Substitutions in a minibinder against a dienelactone hydrolase family protein

The target is a dienelactone hydrolase family protein from Betaproteobacteria.

Target sequence: MFGQVQSKPIQGNLMGSMISYKRPDGQTASAYLVKPKGSENAPAIVVIQEWWGLNDQIKSVADRLAGAGYQALVPDLYRGKLALEENEANHLMNGLDFADAASQDVRGAVQYLKSLGIQKVGITGFCMGGR

Starting binder: MKKYLFVFVFFFELPEDDDDDDYIGEYDEEANKEFIKNLFKDGLFKGYQPMVFMPDFDEKPKNLSEFEKYMFEKMEEMEKKYEEELKKQQ

Every structure and change in binding described here is computed, not measured.

The first step makes F35H and Y48S. The binder's F35, on its first helix, rests against target I45, L65 and Y70, and its Y48 against target M128. Probably, the pair leaves the binder holding the target far less tightly. No reliable complex emerges, perhaps because smaller, polar side chains cover these greasy surfaces poorly.

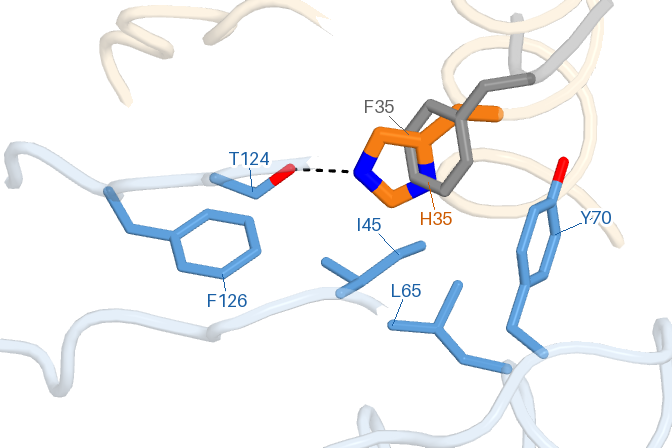
F35H near target I45, L65 and Y70, with the old side chain gray, the new one orange and target residues blue. Here and below, any dashes link polar atoms that lie close in one sampled model; some don't hold up in repeat predictions, and the text doesn't count them.

Next come S65T and E83Q, at second-helix positions with no lasting target contact. Predicted call: enhances binding. T65 grazes target R107, Q83 stays clear, and binder F8 gains target I123. These modest changes hardly explain the gain, but this becomes the parent sequence.

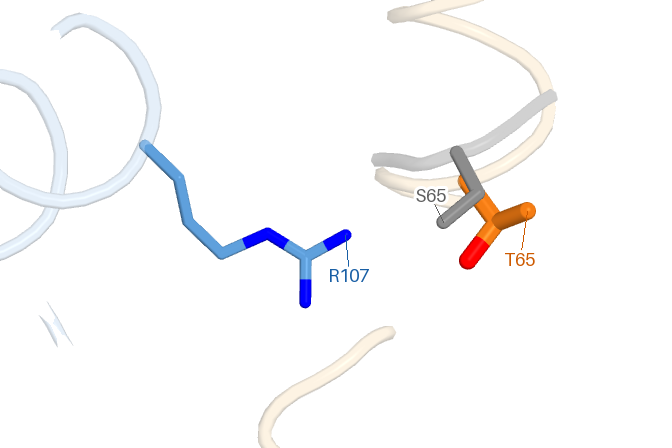
S65T beside target R107, with the old binder overlaid on the new pose.

F11P and F12Y alter the binder's first strand. F11 touches target I45, Y70, V121 and G122, while F12 touches V110 and I123 and pairs backbones with V121. Computed binding verdict: much worsened. The complex cannot be placed with confidence. Proline lacks a backbone NH and suits strands poorly, and tyrosine brings a hydroxyl to a nonpolar patch.

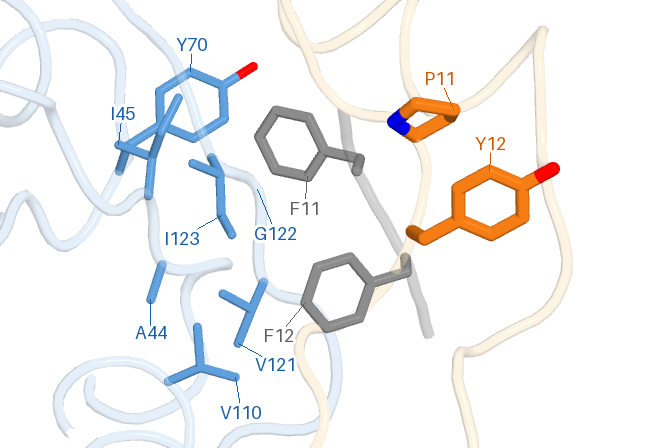
F11P and F12Y near target I45, Y70, V121 and I123, overlaid on the earlier pose.

Now, when it comes to L44F, Y48L and L64V, whose original residues meet target R64, M128 and R107 respectively, predicted binding gets worse. All keep their partners, so the contacts leave the drop unexplained.

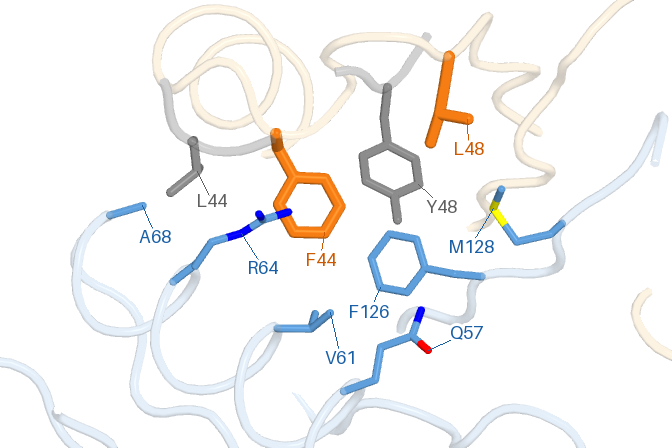
L44F and Y48L near target R64 and M128.

The F11L, F35N and L44H variant changes both binder rings that reach target I45 and Y70, plus the loop leucine beside target R64. It is modelled as much the weaker binder. L11 only skims the target, and N35 hydrogen-bonds to Y70 but gives up I45 and L65. H44 keeps its backbone bond to R64. The polar bond seems a poor trade for lost hydrophobic burial.

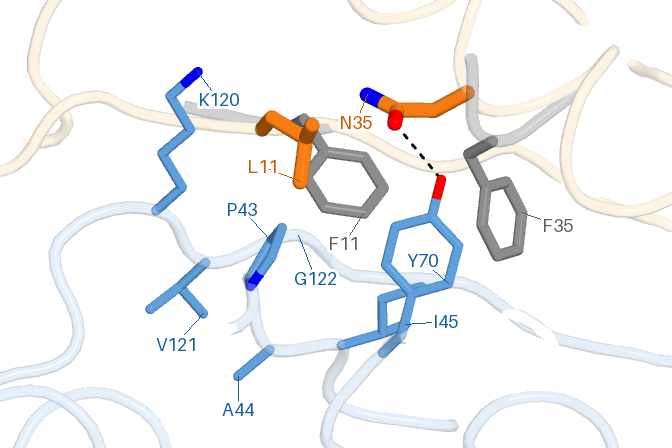
F11L and F35N around target I45, Y70 and V121.

The following step combines F8Q, F11N and N38Q. F8 lies along target I123 to G125, F11 covers I45 and Y70, and N38 hydrogen-bonds to Y70. These probably leave binding far weaker. No dependable pose forms. Losing the F11 ring again is a plausible cause, though it is not tested alone.

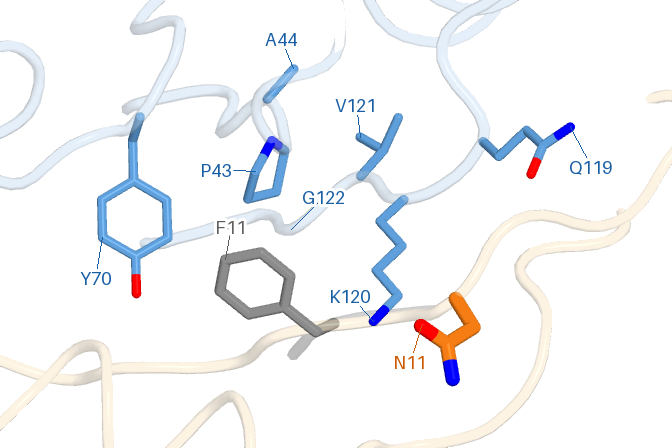
F11N near target Y70, V121 and G122, overlaid on the earlier pose.

F6Y, L39V and E68D follow. F6 pairs with target C127, L39 touches F126, and E68 meets A102 and S103 and forms a salt bridge with R107. Predicted call: reduces binding. Y6 behaves as before, but V39 loses F126 and D68 keeps only A102. The shorter side chains likely cannot reach.

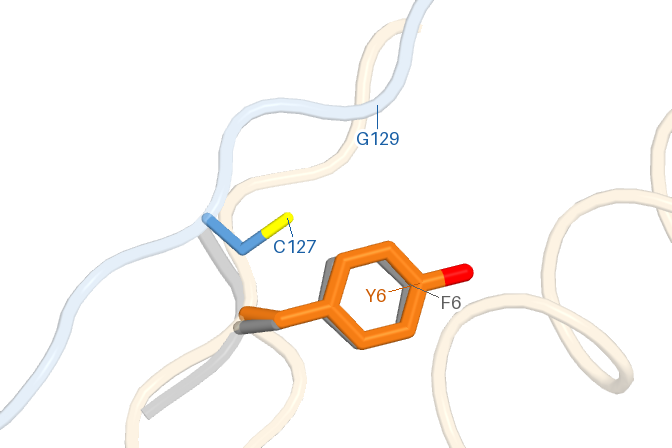
F6Y beside target C127 and G129.

Then come Y4G, L5V and M71K. Y4 pairs backbones with target G129, L5 leans on F126 and M128, and M71 touches A102. Computed binding verdict: sharply worsened. The binder finds no convincing position. Glycine may loosen the strand, valine offers less surface, and lysine may bring charge into a hydrophobic area.

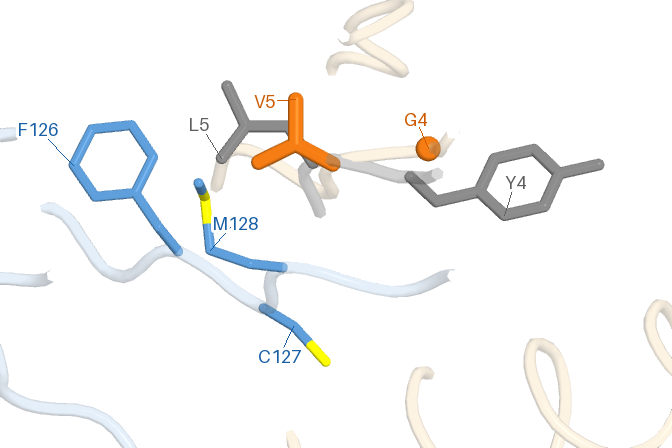
Y4G and L5V near target F126, C127 and M128.

E13P, E34K and E68L replace glutamates: E13 touches target K120, E34 brushes Y70, and E68 bridges to R107. Here, predicted binding gets better. P13 and K34 make only light contact. L68 trades the salt bridge for target V106 while keeping A102, and binder F72 gains target I48 and L77. Since aspartate lost contacts at 68, nonpolar reach may matter more there than charge. All three substitutions join the parent sequence.

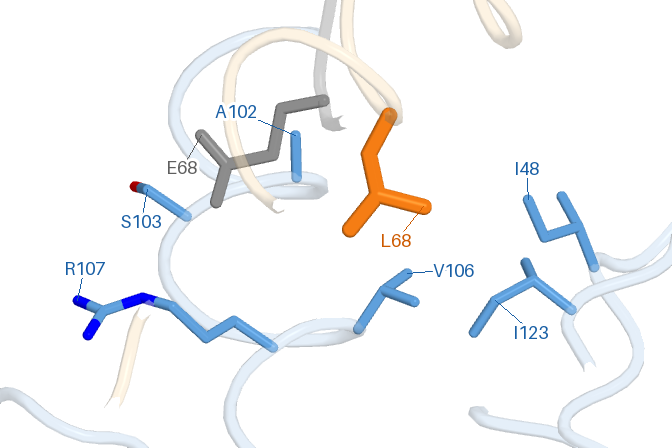
E68L among target A102, V106 and R107.

The V9S and L39Y variant changes residues resting on target T124 and F126, respectively. It is predicted to be far weaker than its parent. Both contacts survive and Y39 adds target L65, so they offer little explanation. Serine's lower preference for strands may contribute.

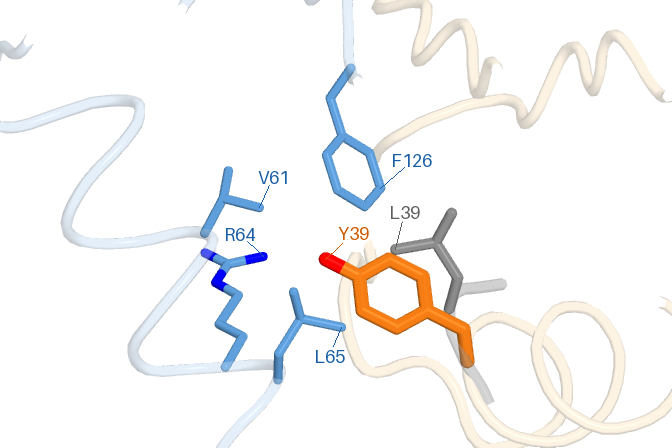
L39Y near target L65 and F126.

Another step makes Y4L, F8Q and Y82F. Y4 pairs with target G129, F8 lies along I123 to G125, and Y82, on the second helix, touches G129. Probably, these leave the binder holding on more tightly. L4 and Q8 keep their backbone hydrogen bonds, although Q8 loses the ring's packing. F82 spreads across target C127, M128 and G129, perhaps settling closer without its hydroxyl. F8Q is thus tolerated in this company, and all three carry forward.

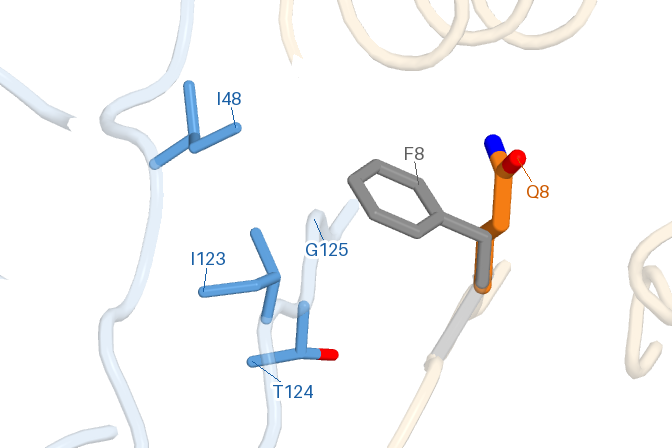
F8Q alongside target I123, T124 and G125.

E79Q and L86M sit late in the second helix, where E79 touches target C127 and L86 grazes G129 and G130. Predicted call: reduces binding. Q79 adds target W51, but M86 makes no lasting contact, and binder D21, T65 and L68 lose interactions with target R107. Those distant losses may outweigh the local gain.

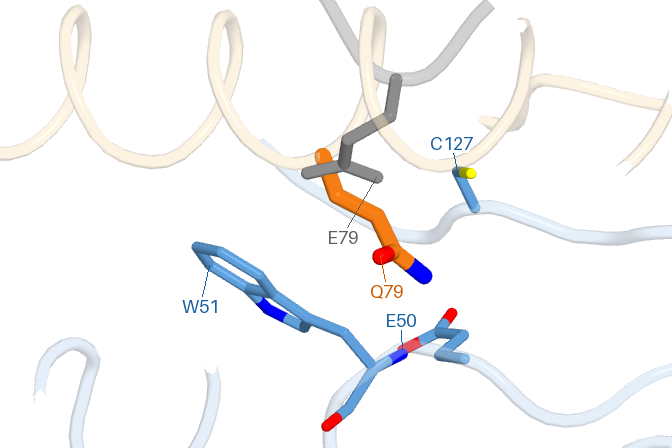
E79Q near target W51 and C127.

Next are N38Y and L44I. N38 hydrogen-bonds to target Y70, while L44 touches A68 and bonds through its backbone to R64. Computed binding verdict: greatly worsened. Y38 bonds to the R64 backbone instead of Y70, and I44 lies against target V61, R64 and L65 without its backbone bond. The original polar anchors may be hard to replace.

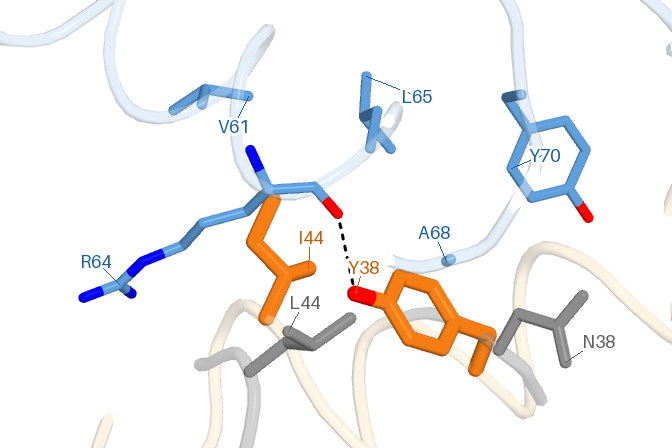
N38Y and L44I around target R64, L65, A68 and Y70.

With L4Y, L44K and E76K, the old residues are L4, paired with target G129, L44, beside R64 and A68, and E76, which has no regular partner. Predicted binding gets much worse. K76 reaches target W51 and N90 and K44 moves to G67, but the pose shifts. Y4 loses its backbone pairing, and binder F11 and F12 lose packing against target V121. The displaced strand is the likely cost.

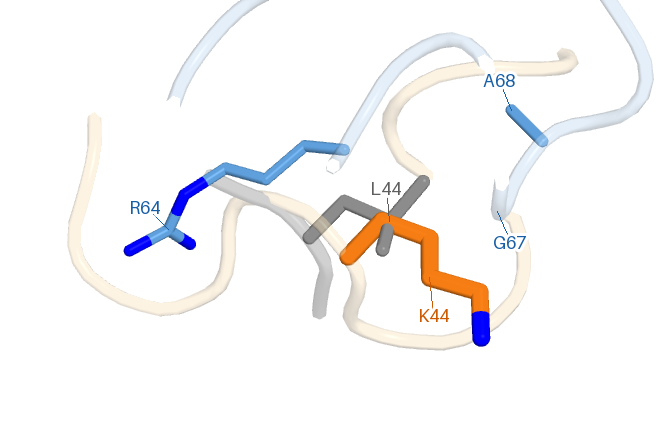
L44K near target R64, G67 and A68.

The P13S and F67W variant alters a proline skimming target Q119 and K120 and a helix ring against I123. It is modelled as the weaker binder. S13 contacts the target much as proline did, whereas W67 loses I123, possibly because its larger ring does not fit.

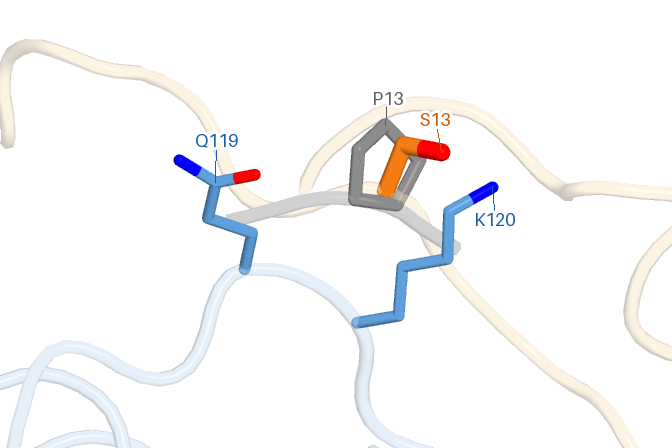
P13S beside target Q119 and K120.

F12L and M71Q change residues that both touch target I123, with F12 also paired to V121. They probably leave binding far looser. Both replacements only brush the target, the pose moves, and binder L14 loses its backbone bond to target Q119. Thinner hydrophobic cover around I123 may unseat the strand.

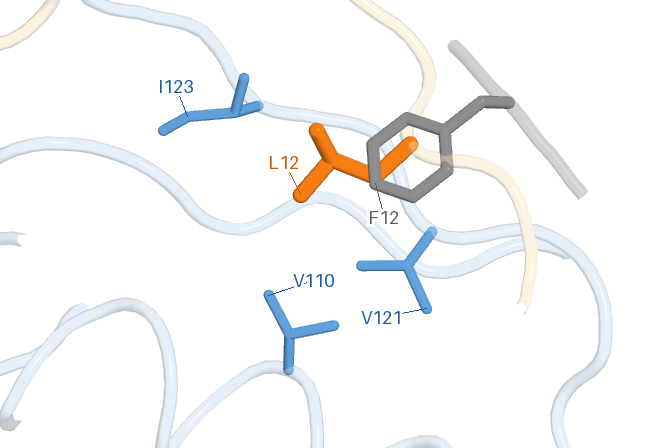
F12L near target V110, V121 and I123.

L4Y, E76K and E79Q come together next. L4 pairs with target G129, E76 has no lasting partner, and E79 touches C127. Predicted call: reduces binding. Y4 keeps its pairing, while K76 and Q79 reach target W51 and hydrogen-bond to target N90 and E86, respectively. The pose shifts, and binder L5 and V9 lose target F126 and T124. As before, reaching W51 seems not to repay losses along the strand.

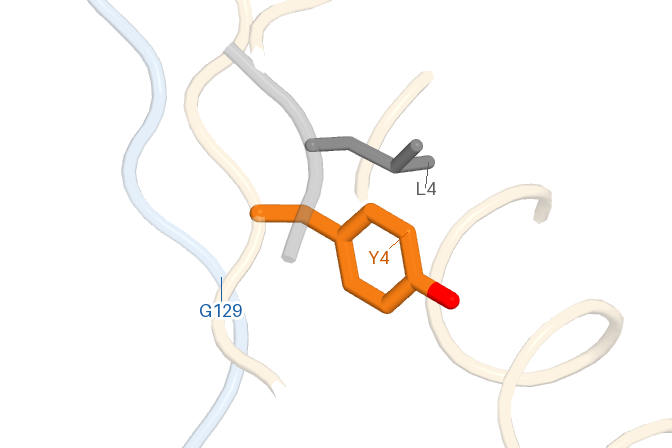
L4Y beside target G129.

The best design carries Y4L, F8Q, E13P, E34K, S65T, E68L, Y82F and E83Q. It is predicted to bind far better than the starting binder, with a confidently modelled interface.

Final binder: MKKLLFVQVFFFPLPEDDDDDDYIGEYDEEANKKFIKNLFKDGLFKGYQPMVFMPDFDEKPKNLTEFLKYMFEKMEEMEKKFQEELKKQQ

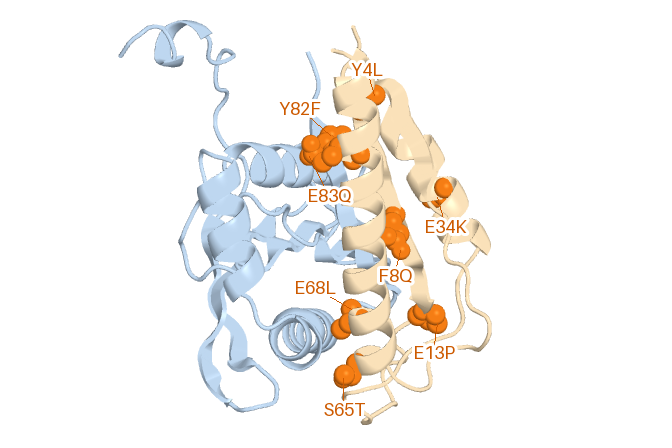
The final complex, with the target pale blue, the binder pale orange and the changed side chains as orange spheres.

Because substitutions always came in groups, lessons about single positions are inferences. The predictions favor a binder strand, positions 4 to 14, that pairs backbones with target Q119 to G129. Positions 4 and 8 can do this without aromatic rings. Phenylalanine is favored at binder 11 and 35, over target I45 and Y70, and at 12, against V121 and I123. The second helix does best with nonpolar side chains: F67 and M71 on target I123, L68 by A102 and V106, F72 by I48 and L77, and F82 over C127 to G129.

Around that core, the models favor keeping binder L5, L39 and Y48, N38's hydrogen bond to target Y70, L44's backbone bond to target R64, and acidic loop residues near target R107 and K120. They disfavor smaller or polar replacements for the key rings, proline at 11 or glycine at 4, and new contacts near target W51 that come at the strand's expense.